The target was 8-oxo-dGTP diphosphatase from a viral metagenome, possibly one domain of it: MKVACGIMFDNANKILMGLRSDKGQNPNFWEFPGGKCEANETLEDCLHREWMEELNLKIKIEKLLHVSKSEDIECYFFIGKILDLGNLHVNVHQYVSFYDIEQLNQIRLFEDDRNIIPLLKN

The starting binder was a nanobody (VHH) of 118 residues: EVQLQESGGGLVQAGGSLRLSCAASGSISSYNLMGWYRQAPGKQREVVAVINSGGNTNYVDSVKGRFTISRDNAKNTVYLQMNSLKPEDTAVYYCNVFDVRGGGSDEWGKGTLVTVSS

Folding the sequences together gives this model.
Amino acid sequence: MKVACGIMFDNANKILMGLRSDKGQNPNFWEFPGGKCEANETLEDCLHREWMEELNLKIKIEKLLHVSKSEDIECYFFIGKILDLGNLHVNVHQYVSFYDIEQLNQIRLFEDDRNIIPLLKN
Amino acid sequence: EVQLQESGGGLVQAGGSLRLSCAASGSISSYNLMGWYRQAPGKQREVVAVINSGGNTNYVDSVKGRFTISRDNAKNTVYLQMNSLKPEDTAVYYCNVFDVRGGGSDEWGKGTLVTVSS
């Protein structure tokens, strides 16, 4: 199963993180927003679609940063920027919040997501 | 504007080694993330290895334990040591430097072909 995840910066160089729903699998973790890739879509198309569905945001994908594999799941971490926050609508997550890179060490993350943080620092 | 030039590609038999170099025309110290990407025929460009300015690295699983990325800021150069090469490693390899922070610019090299024969 392929999953696309977005490490997306706003105009103040903060990263948008989503707090997962308190219901369902793996509740109450902060995540880089994204979702499962559907049949016949590219990973980049998947990420664009998921960010529109979950957040109502248009993004610019700059590059693929990292791929992590865990059991049956391949997570593709893309880096880029949010084009306009004026349309933000939180449709899936409990909350979204904007973090400096240093603040990411202080929130509850999946291990694979936490392993990304050192690459984002100077 | 930094220009990147890859070298060290070529034809090698499976199990062999190559070292790729990426020389920059100027200082790369302002770019906090550097990497090697590859593109096989008919496939999308994929990340191979990345390194930040502090020396933290990350690798795609298929090359872990076989490839080593390094950087030398004094020489404005990024390296990829490729050991235990497999036919699946055949691709054009691209060097990239990138400023991770919001809307940052990047630069790509022109690529160097690596062919691994069985």
């Amino acid at each position: 199963m392929k999953v696309a995840c977005g490490i997306m910066f706003d105009n103040a160089n903060k990263i948008l993180m989503g707090l997962r729903s308190d219901k369902g699998q793996n509740p109450n973790f902060w995540e880089f927003p994204g979702g499962k890739c559907e049949a016949n879509e590219t990973l980049e198309d998947c990420l664009h679609r998921e960010w529109m569905e979950e957040l109502n945001l248009k993004i610019k994908i700059e590059k693929l940063l990292h791929v992590s594999k865990s059991e049956d799941i391949e997570c593709y971490f893309f880096i880029g920027k949010i084009l306009d926050l004026g349309n933000l609508h939180v449709n899936v997550h409990q909350y979204v919040s904007f973090y400096d890179i240093e603040q990411l060490n202080q929130i509850r993350l999946f291990e694979d997501d936490r392993n990304i943080i050192p690459l984002l620092k100077n | 504007e930094v220009q990147l030039q890859e070298s060290g590609g070529g034809l090698v038999q499976a199990g062999g080694s190559l070292r790729l170099s990426c020389a920059a025309s100027g200082s790369i110290s302002s770019y906090n993330l550097m990497g090697w990407y590859r593109q096989a025929p008919g496939k999308q460009r994929e990340v191979v290895a990345v390194i930040n300015s502090g020396g933290n690295t990350n690798y795609v699983d298929s090359v872990k334990g076989r490839f080593t990325i390094s950087r030398d800021n004094a020489k404005n150069t990024v390296y990829l040591q490729m050991n235990s090469l497999k036919p699946e490693d055949t691709a054009v390899y691209y060097c990239n430097v990138f400023d991770v922070r919001g809307g940052g610019s990047d630069e790509w090299g022109k690529g160097t072909l690596v062919t691994v024969s069985s």

The site joined target strands, carrying Phe9, Asn13, Glu62 to Val67, Lys69 and Ile79 to Lys81, with helical residues Pro118 to Leu120 and the tail at Lys121 and Asn122. The binder's framework lay against target Lys63 to Leu65, its CDR2 against His66 and the helix, and its CDR3 against Lys63, Ile79 and their neighbours. Numbering ran sequentially along each chain, not by an antibody scheme.

All structures and outcomes here came from computation, and no affinity was measured. Each step made one or two swaps in the parent, the best binder so far.

The first variant, Asn32 to Tyr in CDR1 with Val100 to Tyr in CDR3, was predicted to be a far weaker binder than the starting design. Asn32 had rested on target Asn122 and Val100 on target Ile79, and the variant could not be placed with confidence. An aromatic ring may have crowded either spot, but the effects could not be separated.

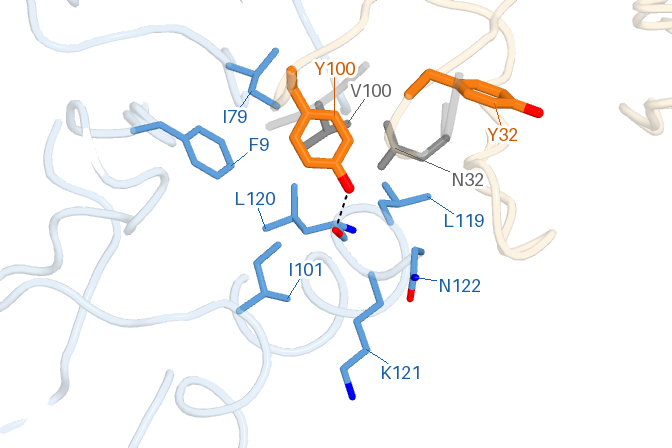
Binder Asn32 to Tyr and Val100 to Tyr near target Ile79, Leu120 and Asn122, with old side chains gray, new ones orange and target residues blue. Here and below, any dashes link polar atoms that lie close in one sampled model; only those that persist from model to model count as bonds in the text.

With Asp106 to Gln in CDR3, the binder appeared in the model to bind less tightly. Asp106 had formed a salt bridge with target Lys63, and the variant had no reliable docking. Glutamine can hydrogen bond but carries no charge, so the lost attraction was a likely cause.

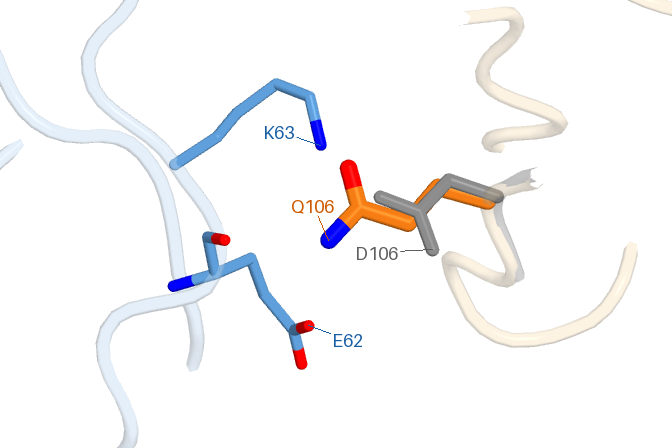
Binder Asp106 to Gln beside target Glu62 and Lys63, overlaid on the parent's pose.

According to the model, Gly103 to Met in CDR3 sharply decreased binding. The glycine had only grazed target Lys81, and no dependable complex emerged with methionine. So light a contact did not explain the loss, though a change in the loop's shape was possible.

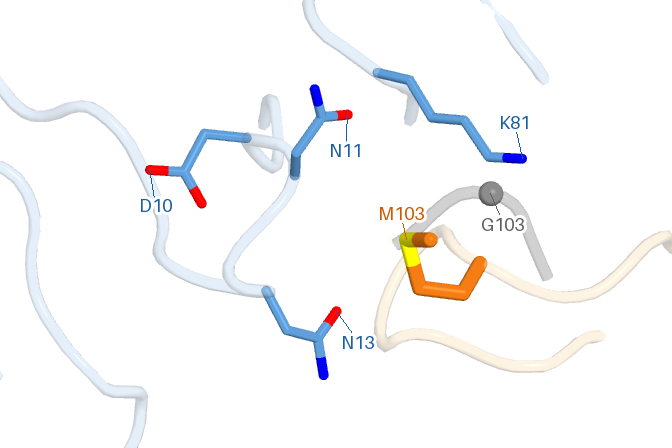
Binder Gly103 to Met near target Asp10, Asn11, Asn13 and Lys81.

Under Leu33 to Lys in CDR1 with Tyr59 to Ser in CDR2, the predicted interaction was strongly disfavoured. Leu33 had brushed target Leu65 and Leu119, and Tyr59 target His66, while the variant's placement was uncertain. A charge facing leucines would plausibly be costly, although losing the tyrosine could also have mattered.

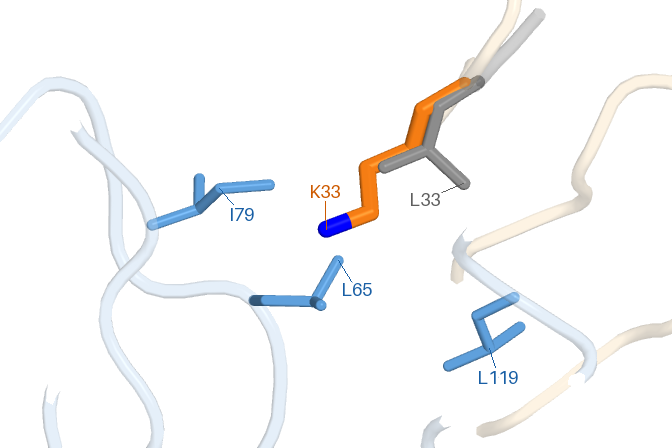
Binder Leu33 to Lys near target Leu65, Ile79 and Leu119, overlaid on the parent's pose.

The binder bearing Leu33 to Ile was predicted to engage the target more tightly than the parent. Where leucine had scarcely reached target Leu65 and Leu119, isoleucine packed against them. Branching closer to the backbone probably put its nonpolar bulk where this patch could use it. Binder Tyr31 also settled on target Asn122, while binder Asp61 left target Lys69. This variant became the parent.

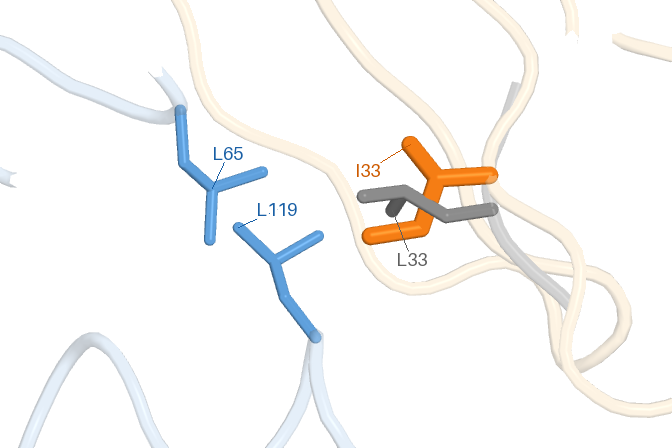
Binder Leu33 to Ile beside target Leu65 and Leu119.

Relative to that parent, Asn58 to Ala in CDR2 made the modelled interaction stronger. Alanine kept the asparagine's packing on target His66 and Leu119. Binder Val47 gained contact with His66, and binder Val100 lost target Phe9. Trimming the amide may have allowed a closer approach with less polar surface to bury. Ala58 was carried forward with Ile33.

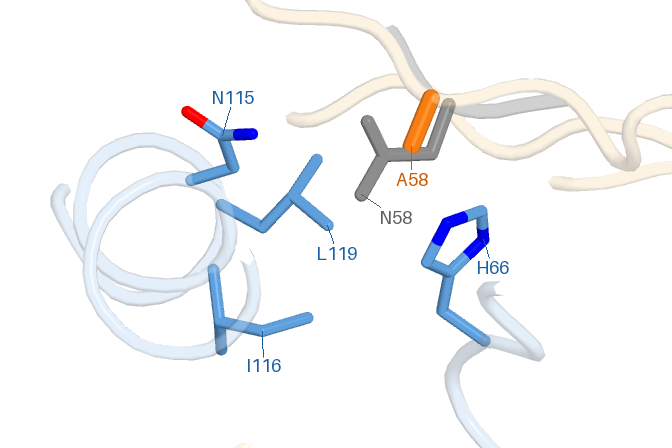
Binder Asn58 to Ala near target His66, Asn115, Ile116 and Leu119.

Built from the new parent, the Phe98 to Met variant in CDR3 was computed to be a much weaker binder. Methionine still lay on target Lys63 and Ile79, but binder Val100 lost Ile79, binder Val47 lost target His66, and binder Asp106 came near the like charge of target Glu62. New backbone hydrogen bonds, from binder Arg101 to target Asn13 and binder Gly102 to target Lys81, did not compensate. The flat, rigid ring may have held the surrounding packing in place.

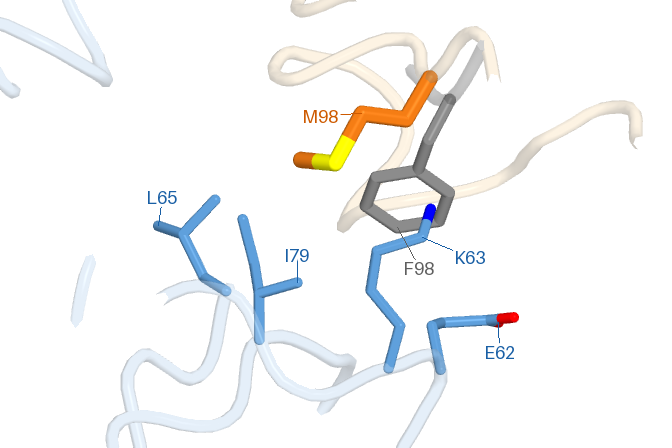
Binder Phe98 to Met among target Glu62, Lys63, Leu65 and Ile79.

With Asp106 to Arg, the modelled binder appeared to bind far less tightly. The swap removed the salt bridge to target Lys63 and left no trustworthy pose. Together with the glutamine result, this suggested a preference for negative charge, with a positive side chain repelled by the lysine.

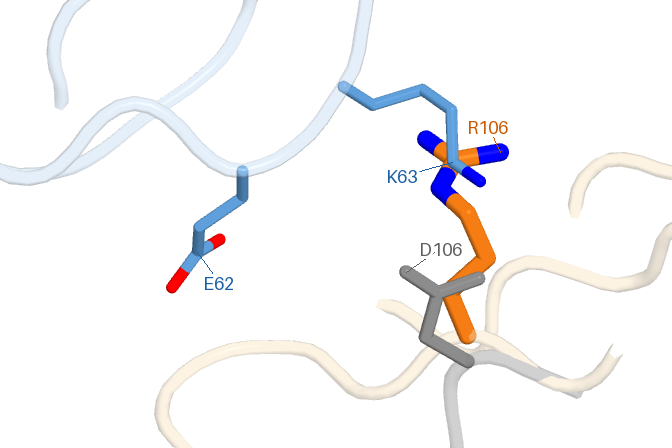
Binder Asp106 to Arg beside target Glu62 and Lys63, overlaid on the parent's pose.

According to the model, Ser53 to Ala in CDR2 with Asn96 to Gln in CDR3 increased binding. Position 53 only skimmed target Asn122, before and after. Asn96 had hydrogen bonded to target Lys63, whereas the longer glutamine packed against it, and the backbone of binder Ser105 gained a hydrogen bond to that lysine. The rearrangement around Lys63 was a plausible source of the gain, but neither swap was tested alone. Both entered the parent.

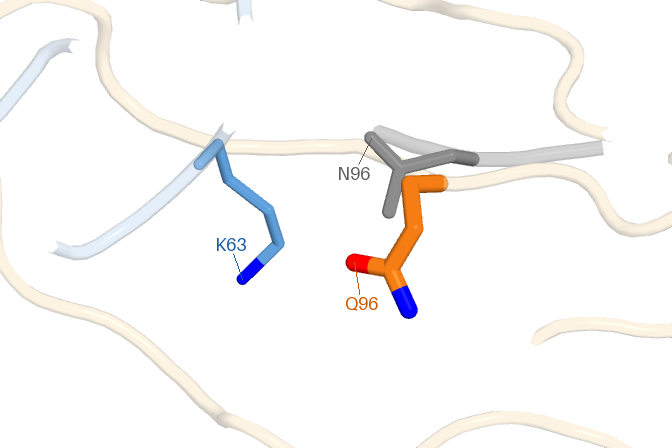
Binder Asn96 to Gln beside target Lys63.

Under Gly102 to Arg in CDR3, the computed interaction was heavily disfavoured. Glycine had lightly touched target Glu62 and Lys81, but arginine merely brushed Lys81 and made no salt bridge with Glu62. Binder Tyr37 lost its hydrogen bond to the backbone of target Leu64, and binder Tyr31 left the target's tail. Binder Asn32 gained target Asn122 and binder Phe98 gained Glu62, suggesting that the bulky, charged residue had shifted the whole fit.

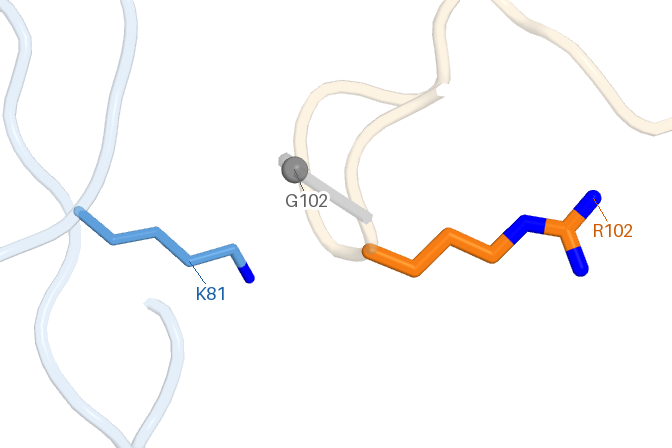
Binder Gly102 to Arg near target Lys81, with the parent overlaid on the variant's pose.

The binder bearing Ser30 to Leu in CDR1 and Arg101 to Asn in CDR3 was predicted to engage the target much less tightly than the parent. Position 30 stayed at the fringe, by target Asn122. Arg101 had lain across target Phe9 and Asn13, while asparagine offered only a hydrogen bond to Asn13. Despite some new contacts elsewhere, binder Ile33, Phe98 and Val100 lost target Leu119, Lys63 and Ile79, respectively. Shortening position 101 was a possible cause, though not isolated here.

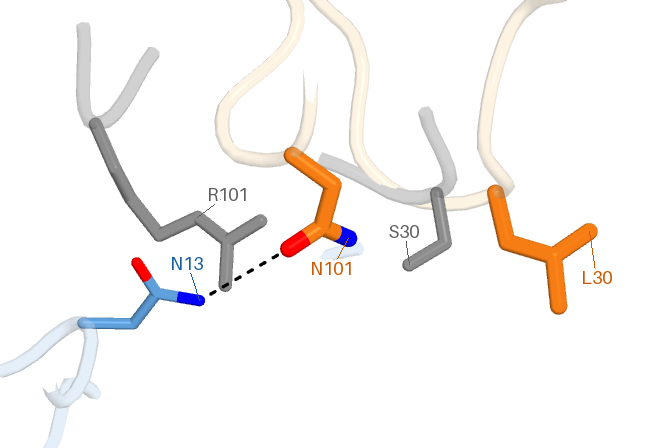
Binder Arg101 to Asn and Ser30 to Leu with target Asn13, the parent overlaid on the variant's pose.

Relative to the parent, Val50 to Met in CDR2 made the predicted interaction neither clearly stronger nor weaker. Methionine kept valine's contact with target Leu119 and also reached Leu65, but binder Ala58 lost Leu119 and binder Tyr31 lost target Lys121. The extra length apparently traded some packing for other packing, and Val50 stayed.

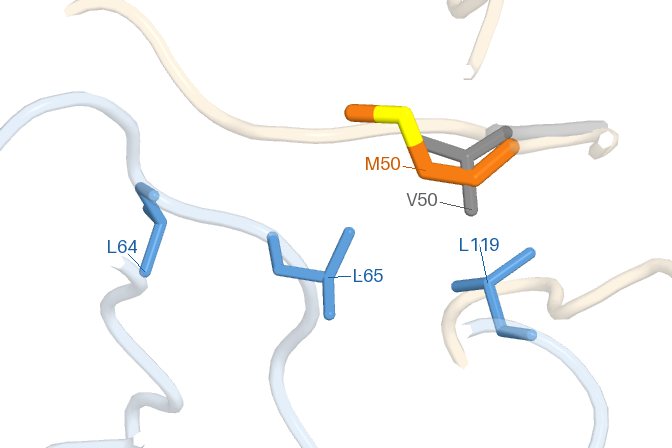
Binder Val50 to Met near target Leu64, Leu65 and Leu119.

The Arg101 to Ser variant came out as a far weaker binder in the prediction. Serine made no lasting target contact in place of arginine's packing on target Phe9 and Asn13. As with asparagine, binder Ile33 lost target Leu119 and binder Phe98 lost target Lys63, and new contacts elsewhere did not make up for it. This single swap supported the idea that arginine's long side chain steadied this edge of the interface.

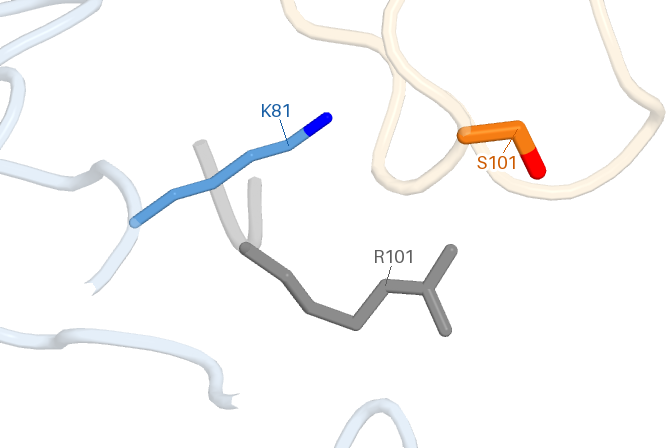
Binder Arg101 to Ser with target Lys81, the parent overlaid on the variant's pose.

With Ala53 to Leu and Gly103 to His, the binder appeared in the model to bind about as tightly as the parent. Leu53 had no persistent target contact, and His103 packed on target Glu62 where glycine had made a backbone hydrogen bond. Binder Arg101 and Gly102 gained hydrogen bonds to target Asn13 and Lys63, while binder Tyr31 lost the tail and binder Ile33 lost target Leu65. Position 103 could thus accept a side chain in this setting, and the contacts did not show why methionine had differed. Neither swap was kept.

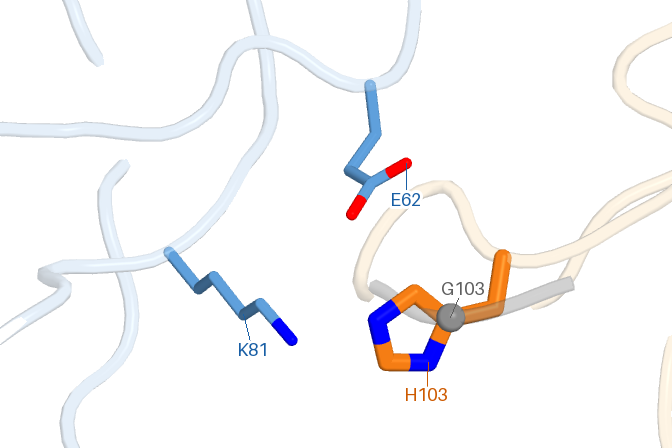
Binder Gly103 to His near target Glu62 and Lys81.

According to the model, Ala58 to His with Val100 to Trp greatly decreased binding. Ala58 had fitted against target His66 and Leu119, and Val100 against target Ile79 and Leu120. The variant found no convincing pose. Either ring could have overfilled a close contact, so neither could be blamed alone.

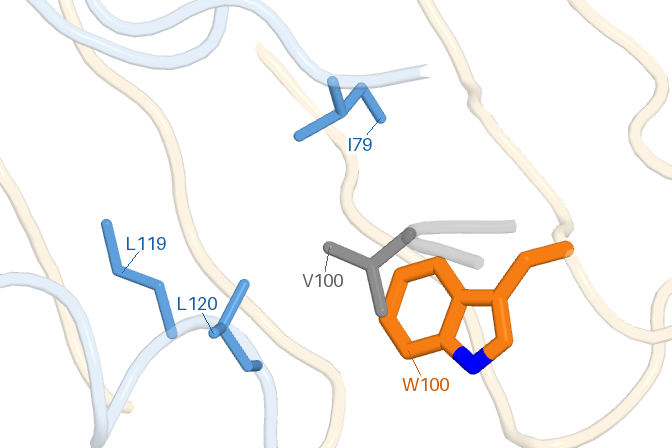
Binder Val100 to Trp near target Ile79, Leu119 and Leu120, overlaid on the parent's pose.

Under Phe98 to Leu, the predicted interaction was strongly disfavoured. Phenylalanine had spanned target Lys63, Leu65 and Ile79, and the leucine variant could not be docked reliably. Like methionine, leucine is nonpolar but lacks the ring, which suggested that shape mattered here as well as hydrophobicity.

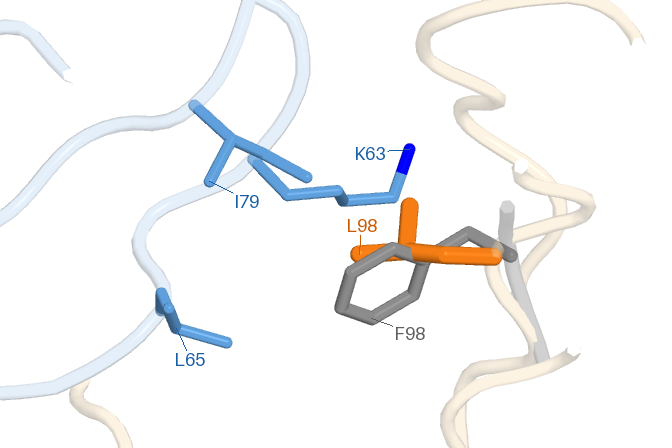
Binder Phe98 to Leu among target Lys63, Leu65 and Ile79, overlaid on the parent's pose.

The best design overall carried Leu33 to Ile, Ser53 to Ala, Asn58 to Ala and Asn96 to Gln. It had a confident modelled interface and was predicted to bind far better than the start: EVQLQESGGGLVQAGGSLRLSCAASGSISSYNIMGWYRQAPGKQREVVAVINAGGNTAYVDSVKGRFTISRDNAKNTVYLQMNSLKPEDTAVYYCQVFDVRGGGSDEWGKGTLVTVSS

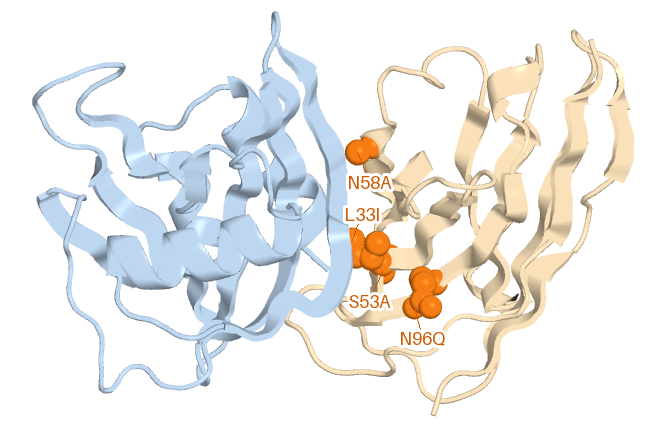
The whole final complex, with the target pale blue, the binder pale orange and side chains that differ from the start as orange spheres.

The predictions favoured a close nonpolar fit over target Leu65, Ile79, Leu119 and Leu120. On the binder, that meant isoleucine at 33, an aromatic phenylalanine at 98, valine at 100, and valine or methionine at 50, with a small alanine at 58 against target His66 and Leu119.

Around that core, they favoured the long Arg101 over target Phe9 and Asn13, and Gln96, tested only with Ala53, against target Lys63. An acidic residue was preferred at 106, although its salt bridge was not among the best design's contacts. Binder Tyr37 and Asn52 hydrogen bonded to the target's backbone at Leu64 and at Pro118 and Lys121, while the binder's backbone at Gly103 and Ser105 held target Glu62 and Lys63.

The predictions argued against aliphatic replacements at binder position 98, short side chains at 101, arginine at 102, methionine at 103, and neutral or positive residues at 106. Lysine at 33 and rings at 32, 58 or 100 also looked unfavourable, though each was seen only alongside another swap.